The target is a thioredoxin from the Terrabacteria group, a member of a family of small proteins that reduce disulfide bonds. The binding site is a mostly helical surface, with neighbouring loops and the edge of a strand, where greasy side chains lie among polar and charged ones. The binder is a nanobody, which meets this surface with its three variable loops, CDR1, CDR2 and CDR3.

Target sequence: MKNVNLKEFQEELKQNELVLVDFYADWCGPCRMLAPVIQQVAAETQGKVKVLKVDVERERELAYIYNIASIPTLILFKNGKVVSEILGFRPKNVIINLIDQHA

Starting nanobody: QVQLVESGGGLVRPGGSLRLSCAASGSTSGILAMGWYRQAPGKQRELVARIFRNGRILYADSVKGRFTISRDNAKNAVYLQMNSLKPEDTAVYYCNAYDDSGGFSEYWGQGTQVTVSS

Here is the predicted structure of the unmutated complex.
């Protein structure tokens, strides 16, 4: 899993068909609960989905571009376009099922 | 592809005002954000202001309260109203846009010179 700035985010969207992005902040309790779940998702989807993290406090342009109003927010990109969004904490199987629907 | 054309630069005395314009053309329906960067001689290009598709706005701290970005969606244009100009605002001002083509693409205009001098 990789924390990305705007330039790195752009590059990852160009290089990978499916990208899952975790928009988070360090002060966010539910974001901290989601972190180990996202690690499991990354491990189980290796080679299928690129998993990224965006710190909304550091990357405010990205948060504004994708209209992030609450955290955590997961966004799934396919070929650089938003195809799905999950708001708040969700267990691993919910996230995996979402990925499988677009794979 | 998006093409960006700036206008409105010039020479102005300290305390004066200028209004920059940037018109976007080409495939503009996918534009996510438009804004202004500036580059003074020997310095790195820096963000001045950006307006996002959802209407949110960011300003650099150095220009807050003096500069205003606005948008005309019918013309696919953004404007930068620059008031209370200072010599340190002297730079080439570049229009910039992001769109969702090719995953997340970035476009730049040619730049317009703003000079603030007595």
């Amino acid at each position: 899993m990789k924390n990305v700035n705007l330039k790195e985010f752009q590059e990852e969207l160009k290089q990978n068909e499916l990208v899952l992005v975790d928009f988070y902040a360090d002060w966010c309790g539910p974001c901290r609960m989601l972190a180990p779940v996202i690690q499991q998702v990354a491990a189980e989807t290796q080679g299928k989905v690129k998993v990224l993290k965006v710190d909304v406090e550091r990357e405010r342009e990205l948060a504004y571009i994708y209209n992030i109003a609450s955290i955590p927010t997961l966004i799934l990109f396919k070929n650089g376009k938003v195809v799905s969004e999950i708001l708040g904490f969700r267990p691993k199987n919910v996230i995996i099922n979402l990925i499988d629907q677009h794979a | 592809q998006v093409q960006l054309v700036e206008s409105g630069g010039g020479l102005v005395r300290p305390g004066g005002s200028l209004r920059l314009s940037c018109a976007a053309s080409g495939s503009t329906s996918g534009i996510l954000a438009m804004g202004w960067y500036r580059q003074a001689p020997g310095k790195q290009r820096e963000l001045v202001a950006r307006i996002f598709r959802n209407g949110r706005i960011l300003y650099a701290d150095s220009v807050k309260g003096r500069f205003t970005i606005s948008r005309d969606n019918a013309k696919n244009a953004v404007y930068l109203q620059m008031n209370s100009l200072k010599p340190e605002d002297t730079a080439v001002y570049y229009c910039n846009a992001y769109d969702d083509s090719g995953g997340f693409s970035e476009y730049w205009g040619q730049g317009t010179q703003v000079t603030v001098s007595s």

Residues are numbered sequentially along each chain, without an antibody numbering scheme. All structures and binding effects here are computed estimates that only experiments could confirm.

At the start, the nanobody's CDR1 touches target Ile65, CDR2 covers target Glu61, Tyr64, Ile65 and Asn67, and CDR3 reaches target Leu6, Gln10, Ile65 and Lys81. Each candidate mutates the nanobody and is compared with the working design, the best one so far.

What does p.Leu58Arg do in CDR2? The candidate is predicted to bind more weakly and is set aside. Leu58 rests against target Glu61 and Tyr64. Arginine could in principle pair with the glutamate, but the complex cannot be modelled reliably, so there is no evidence that a new charge pair replaces the leucine's packing.

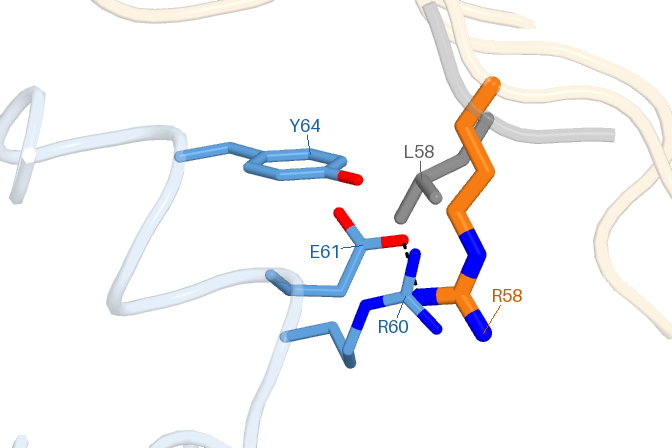
The p.Leu58Arg mutation beside target Arg60, Glu61 and Tyr64, with the old side chain gray, the new one orange and target residues blue. Dashes in these pictures mark polar contacts in a single prediction; the discussion ignores those that don't recur across predictions.

How does p.Gly103Asp fare in CDR3? The predicted effect is strongly negative, so glycine stays. Gly103 only grazes target Leu13 and Gly80, and the aspartate's position is uncertain. A charge may be unwelcome beside the leucine, or the loop may need glycine's flexibility.

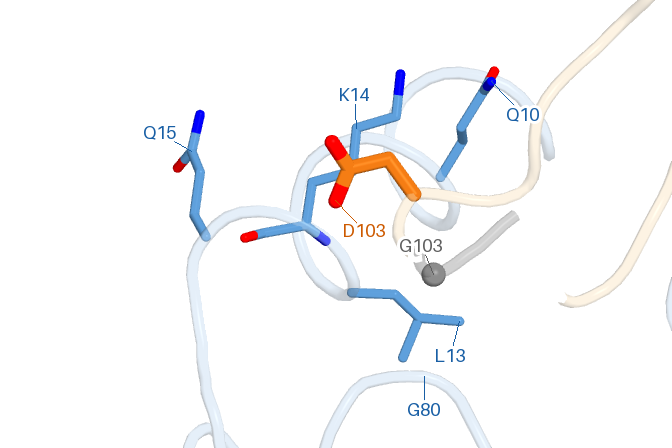
The p.Gly103Asp variant laid onto the earlier pose, near target Gln10, Leu13, Lys14 and Gly80.

What about p.Phe104Gln, next along the loop? It is predicted to be severely damaging and is dropped. Phe104 lies against target Leu6, Gln10 and Ile65, while its backbone forms a hydrogen bond with Gln10. No dependable model emerges with glutamine, whose polar amide is probably a poor partner for this largely greasy patch.

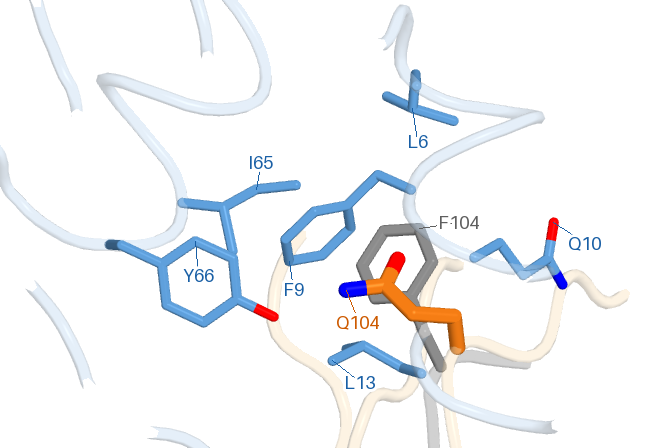
The p.Phe104Gln variant superimposed on the earlier pose, among target Leu6, Phe9, Gln10, Leu13, Ile65 and Tyr66.

What happens with p.Phe52Ile in CDR2? This candidate is predicted to bind far more weakly and is not kept. Phe52 spans target Glu61, Tyr64 and Ile65. Isoleucine is also hydrophobic, but it is shorter and branched and may not cover the same surface, though its contacts remain unresolved.

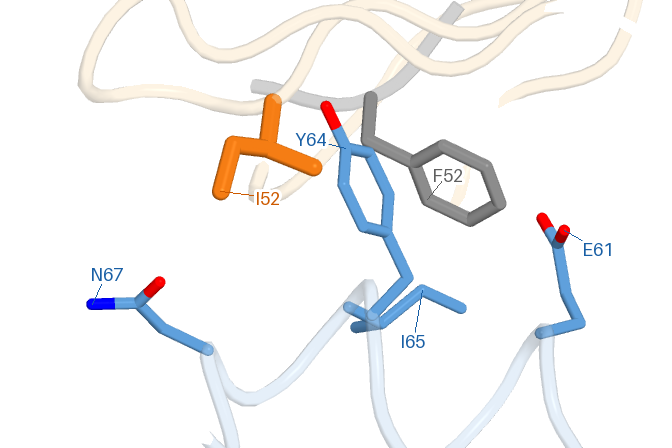
The p.Phe52Ile mutation with target Glu61, Tyr64, Ile65 and Asn67.

How do p.Leu32Phe and p.Arg50Leu act together? Their predicted effect is strongly negative, and neither is retained. Leu32 in CDR1 touches target Ile65, and Arg50 in CDR2 forms a salt bridge with target Glu61. Leucine cannot make that bridge, and phenylalanine may crowd Ile65. The modelled arrangement is unreliable, however, and the blame cannot be divided between them.

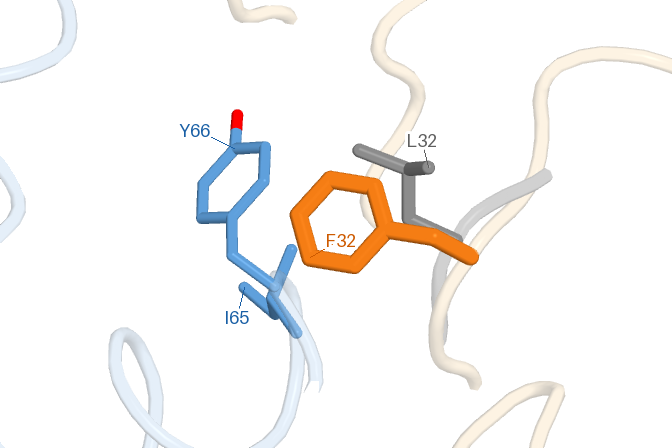
The p.Leu32Phe mutation, laid onto the earlier pose, beside target Ile65 and Tyr66.

What comes of p.Phe104Tyr? The mutation is predicted to be highly damaging, leaving the working design unchanged. It adds just a hydroxyl to the ring that meets target Leu6, Gln10 and Ile65, yet the nanobody can no longer be placed with confidence. The patch may have little room for extra bulk or, as glutamine suggests, for a polar tip.

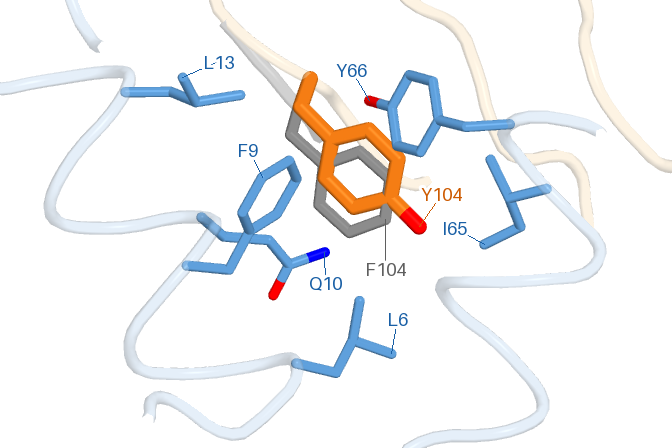
The p.Phe104Tyr mutation amid target Leu6, Phe9, Gln10, Leu13, Ile65 and Tyr66.

How does CDR3 respond to p.Tyr98His? The candidate is predicted to bind much more weakly, so tyrosine remains. Tyr98 leans on target Leu6. Histidine's smaller, more polar ring plausibly covers that leucine less well, although no trustworthy structure is available to show it.

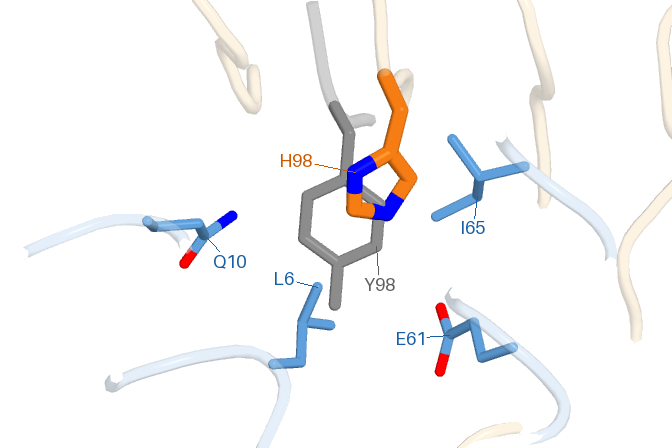
The p.Tyr98His mutation near target Leu6, Gln10, Glu61 and Ile65.

What is the effect of p.Leu58Trp? The predicted effect is negative, and the candidate is discarded. Tryptophan offers more nonpolar surface than leucine, but where it would sit is unclear. Its broad, rigid rings may not fit the space leucine fills against target Glu61 and Tyr64.

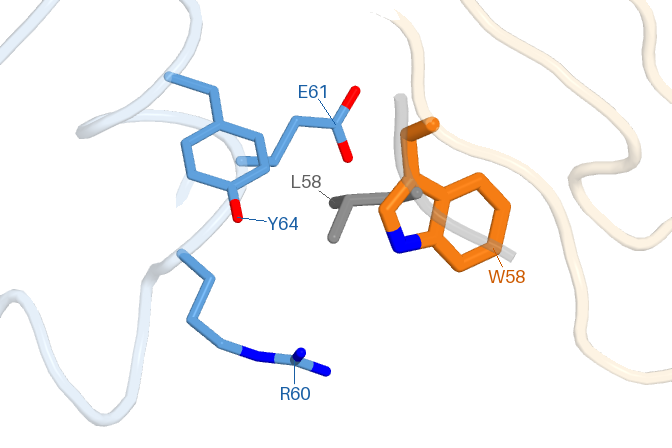
The p.Leu58Trp mutation alongside target Arg60, Glu61 and Tyr64.

What does p.Gly102Ser bring to CDR3? It is predicted to be tolerated, with essentially no change, and is not carried forward. Gly102 brushes target Lys14, whereas serine makes no lasting contact. Elsewhere, the nanobody's Asn54 gains packing against target Asn67 and its Tyr98 against target Ile65, without a net benefit. Position 102 appears to lie at the fringe of the interface.

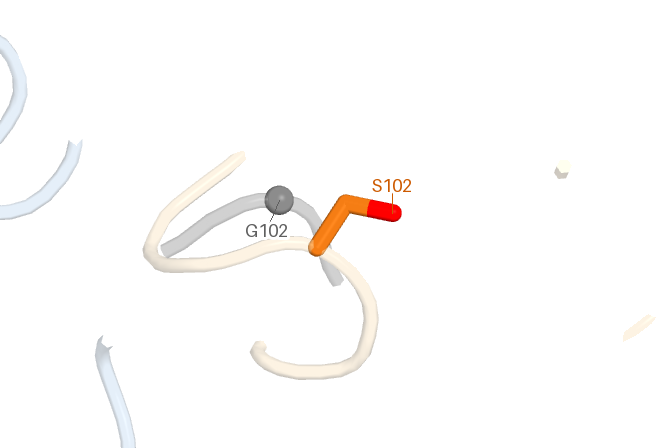
The p.Gly102Ser mutation, with no target residue close enough to be drawn.

And p.Leu58Ala? This candidate is predicted to bind more weakly, so leucine stays again. Alanine's methyl group probably falls short of target Glu61 and Tyr64, though the model is too uncertain to tell. With both larger and smaller replacements losing ground, the position seems to need a particular size and shape.

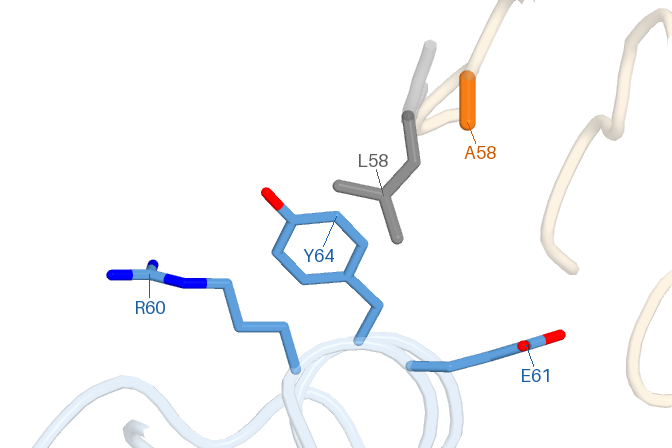
The p.Leu58Ala mutation facing target Arg60, Glu61 and Tyr64.

What follows from combining p.Phe52Thr and p.Asn54Gly in CDR2? The pair is predicted to be severely damaging and is rejected. It removes both the ring covering target Glu61, Tyr64 and Ile65 and the asparagine that forms hydrogen bonds with target Asn67 and the backbone of Tyr64. No convincing complex results. Losing the ring could be enough, judging by p.Phe52Ile, but glycine's share is unknown.

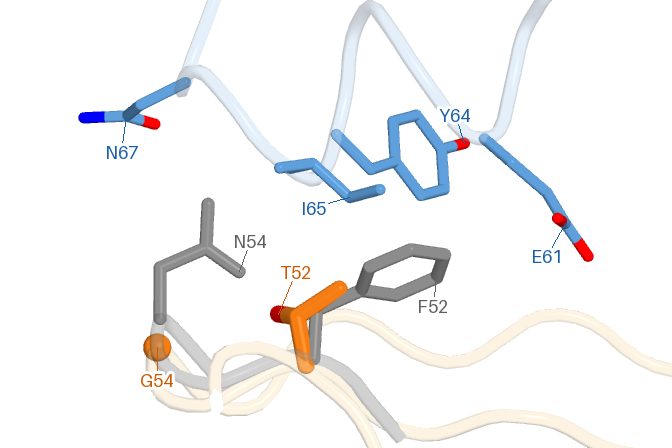
The p.Phe52Thr and p.Asn54Gly variant overlaid on the earlier pose, with target Glu61, Tyr64, Ile65 and Asn67.

How does p.Phe52Arg compare? Its predicted effect is strongly negative, and phenylalanine is retained. Arginine's charge might complement target Glu61, but no reliable model supports such a pairing. A flexible, charged chain is probably a poor substitute for a flat ring against target Tyr64 and Ile65.

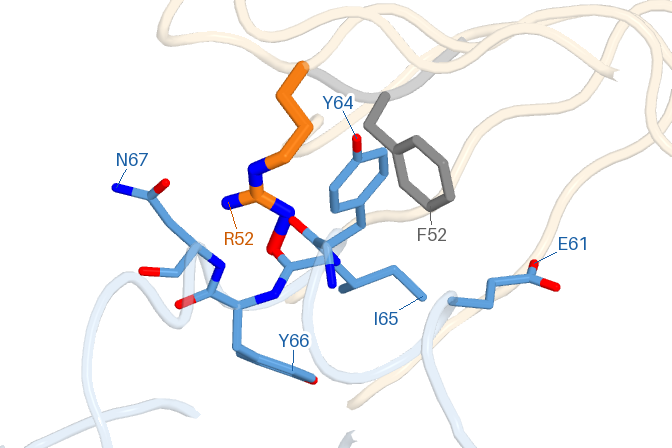
The p.Phe52Arg mutation near target Glu61, Tyr64, Ile65, Tyr66 and Asn67.

Where does p.Leu58Tyr lead? The candidate is predicted to bind far more weakly and is set aside. Leucine's contacts with target Glu61 and Tyr64 give way to an uncertain arrangement, perhaps because a rigid ring fits poorly here. The contacts do not explain why tyrosine fares worse than the bulkier tryptophan.

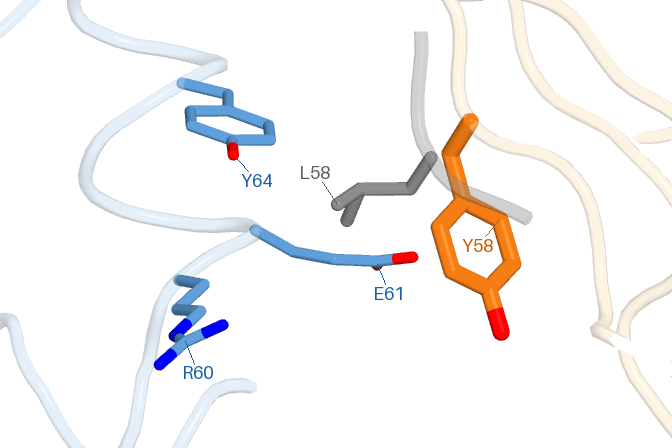
The p.Leu58Tyr mutation next to target Arg60, Glu61 and Tyr64.

What does p.Asn54Ala do in CDR2? It is predicted to be advantageous and enters the working design. The hydrogen bonds to target Asn67 and the Tyr64 backbone disappear, and alanine simply nestles against Asn67. Those bonds may not have repaid the cost of stripping water from the asparagine, a cost that a methyl group avoids.

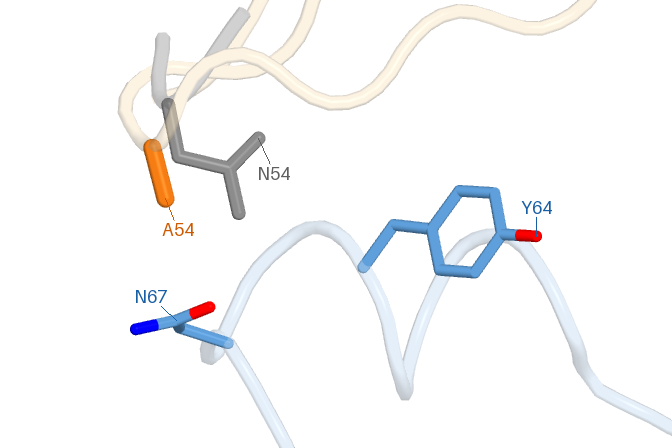
The p.Asn54Ala mutation beside target Tyr64 and Asn67.

What happens with p.Phe104Leu in CDR3? The candidate is predicted to bind much more tightly and becomes the working design, with Ala54 retained. Leucine keeps the packing against target Gln10 and Ile65 and the backbone hydrogen bond to Gln10, while trading target Leu6 for Phe9 and Tyr66. A compact, branched side chain seems to settle between the helices better than a ring does. Unlike glutamine and tyrosine, it also brings no polar group.

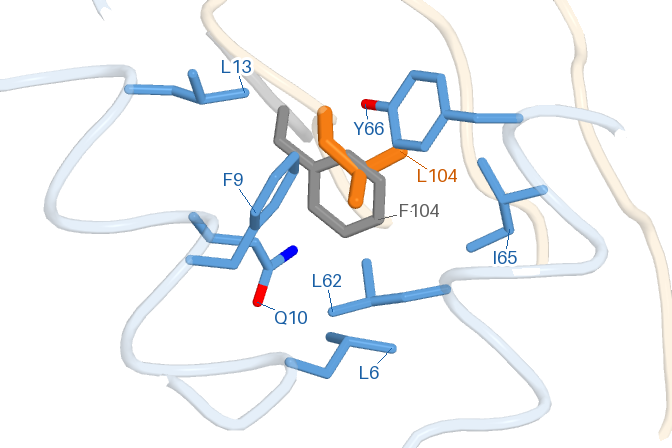
The p.Phe104Leu mutation among target Leu6, Phe9, Gln10, Leu13, Leu62, Ile65 and Tyr66.

How do p.Arg56Gln and p.Asp100Glu fare together? The predicted effect is positive, and both join the working design. In CDR2, Gln56 preserves arginine's packing against target Tyr64 and adds a hydrogen bond to target Asn67. In CDR3, Asp100's salt bridge with target Lys81 is lost, and Glu100 only skims target Gly80 and Lys81. The new hydrogen bond may outweigh the lost bridge, but neither mutation is tested alone.

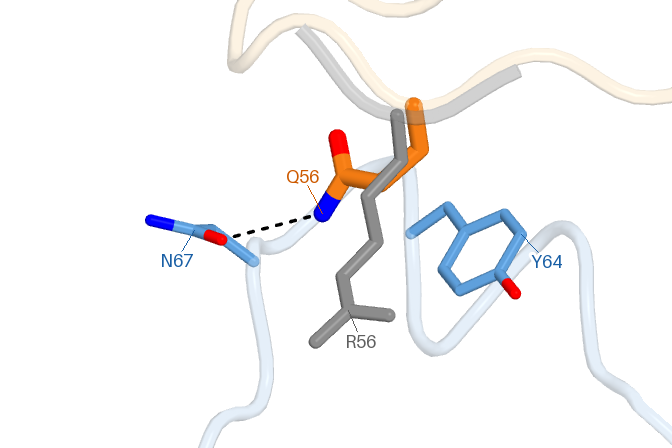
The p.Arg56Gln mutation with target Tyr64 and Asn67.

What does p.Phe52Leu do in this updated CDR2? It is predicted to be highly damaging and is not adopted. Leucine still meets target Tyr64 and Ile65, but touches Asn67 instead of Glu61. The nanobody's Tyr37 and Tyr98 gain hydrogen bonds to Glu61, with Tyr98 also packing against it. Meanwhile, its Arg50 loses packing against Glu61, and its Ala54 and Gln56 lose their contacts with Asn67. The phenylalanine ring apparently holds the surrounding interactions in register.

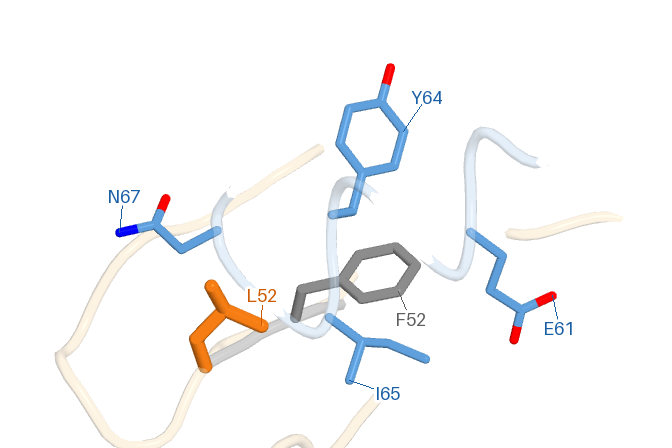
The p.Phe52Leu mutation against target Glu61, Tyr64, Ile65 and Asn67.

What results from pairing p.Leu32Ile with p.Arg50Lys? The candidate is predicted to bind far more weakly, so the working design stands. Ile32 still touches target Ile65, and Lys50 keeps the salt bridge to target Glu61 but lacks arginine's packing against it. So small a change in contacts does not readily explain so large a drop. Side-chain shape may matter at either position, or both.

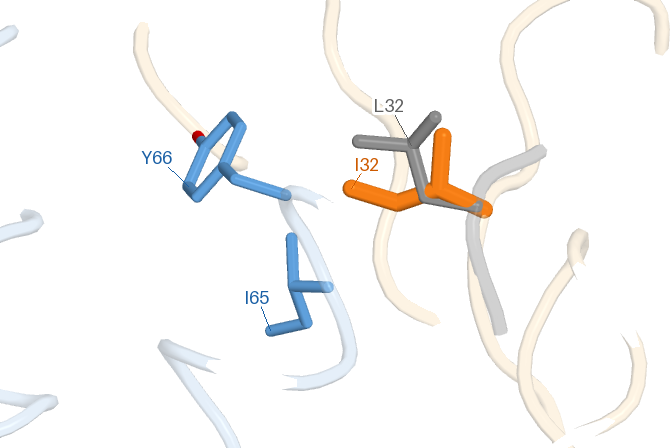
The p.Leu32Ile mutation beside target Ile65 and Tyr66.

The best design overall carries p.Asn54Ala, p.Arg56Gln, p.Asp100Glu and p.Phe104Leu. It is predicted to bind much more tightly than the starting nanobody, and its interface is modelled with confidence.

Final nanobody: QVQLVESGGGLVRPGGSLRLSCAASGSTSGILAMGWYRQAPGKQRELVARIFRAGQILYADSVKGRFTISRDNAKNAVYLQMNSLKPEDTAVYYCNAYDESGGLSEYWGQGTQVTVSS

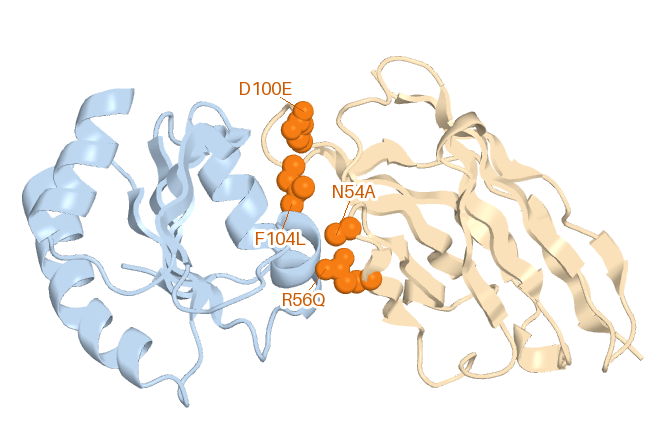
The whole final complex, with the target pale blue, the nanobody pale orange and side chains that differ from the start shown as orange spheres.

What does this target want from a binder? The predictions favor closely fitted, mostly nonpolar cover around target Tyr64 and Ile65. On the nanobody, that means a phenylalanine ring at 52 across target Glu61, Tyr64 and Ile65, with a medium-sized leucine at 58. It also means leucine at 104, against target Phe9, Gln10 and Ile65 with its backbone bonded to Gln10, and tyrosine at 98 over target Leu6 and Ile65. Beside target Asn67, they favor a small alanine at 54. The nanobody's Leu32 and Arg50, the latter paired with target Glu61, are best kept, though they are only ever changed together. Its Gln56 and Glu100 are likewise supported only as a pair, and the salt bridge to target Lys81 appears dispensable.

The predictions argue against replacing the ring at 52, putting arginine, alanine or an aromatic residue at 58, adding a polar group at 104, using histidine at 98, or exchanging Gly103 for aspartate.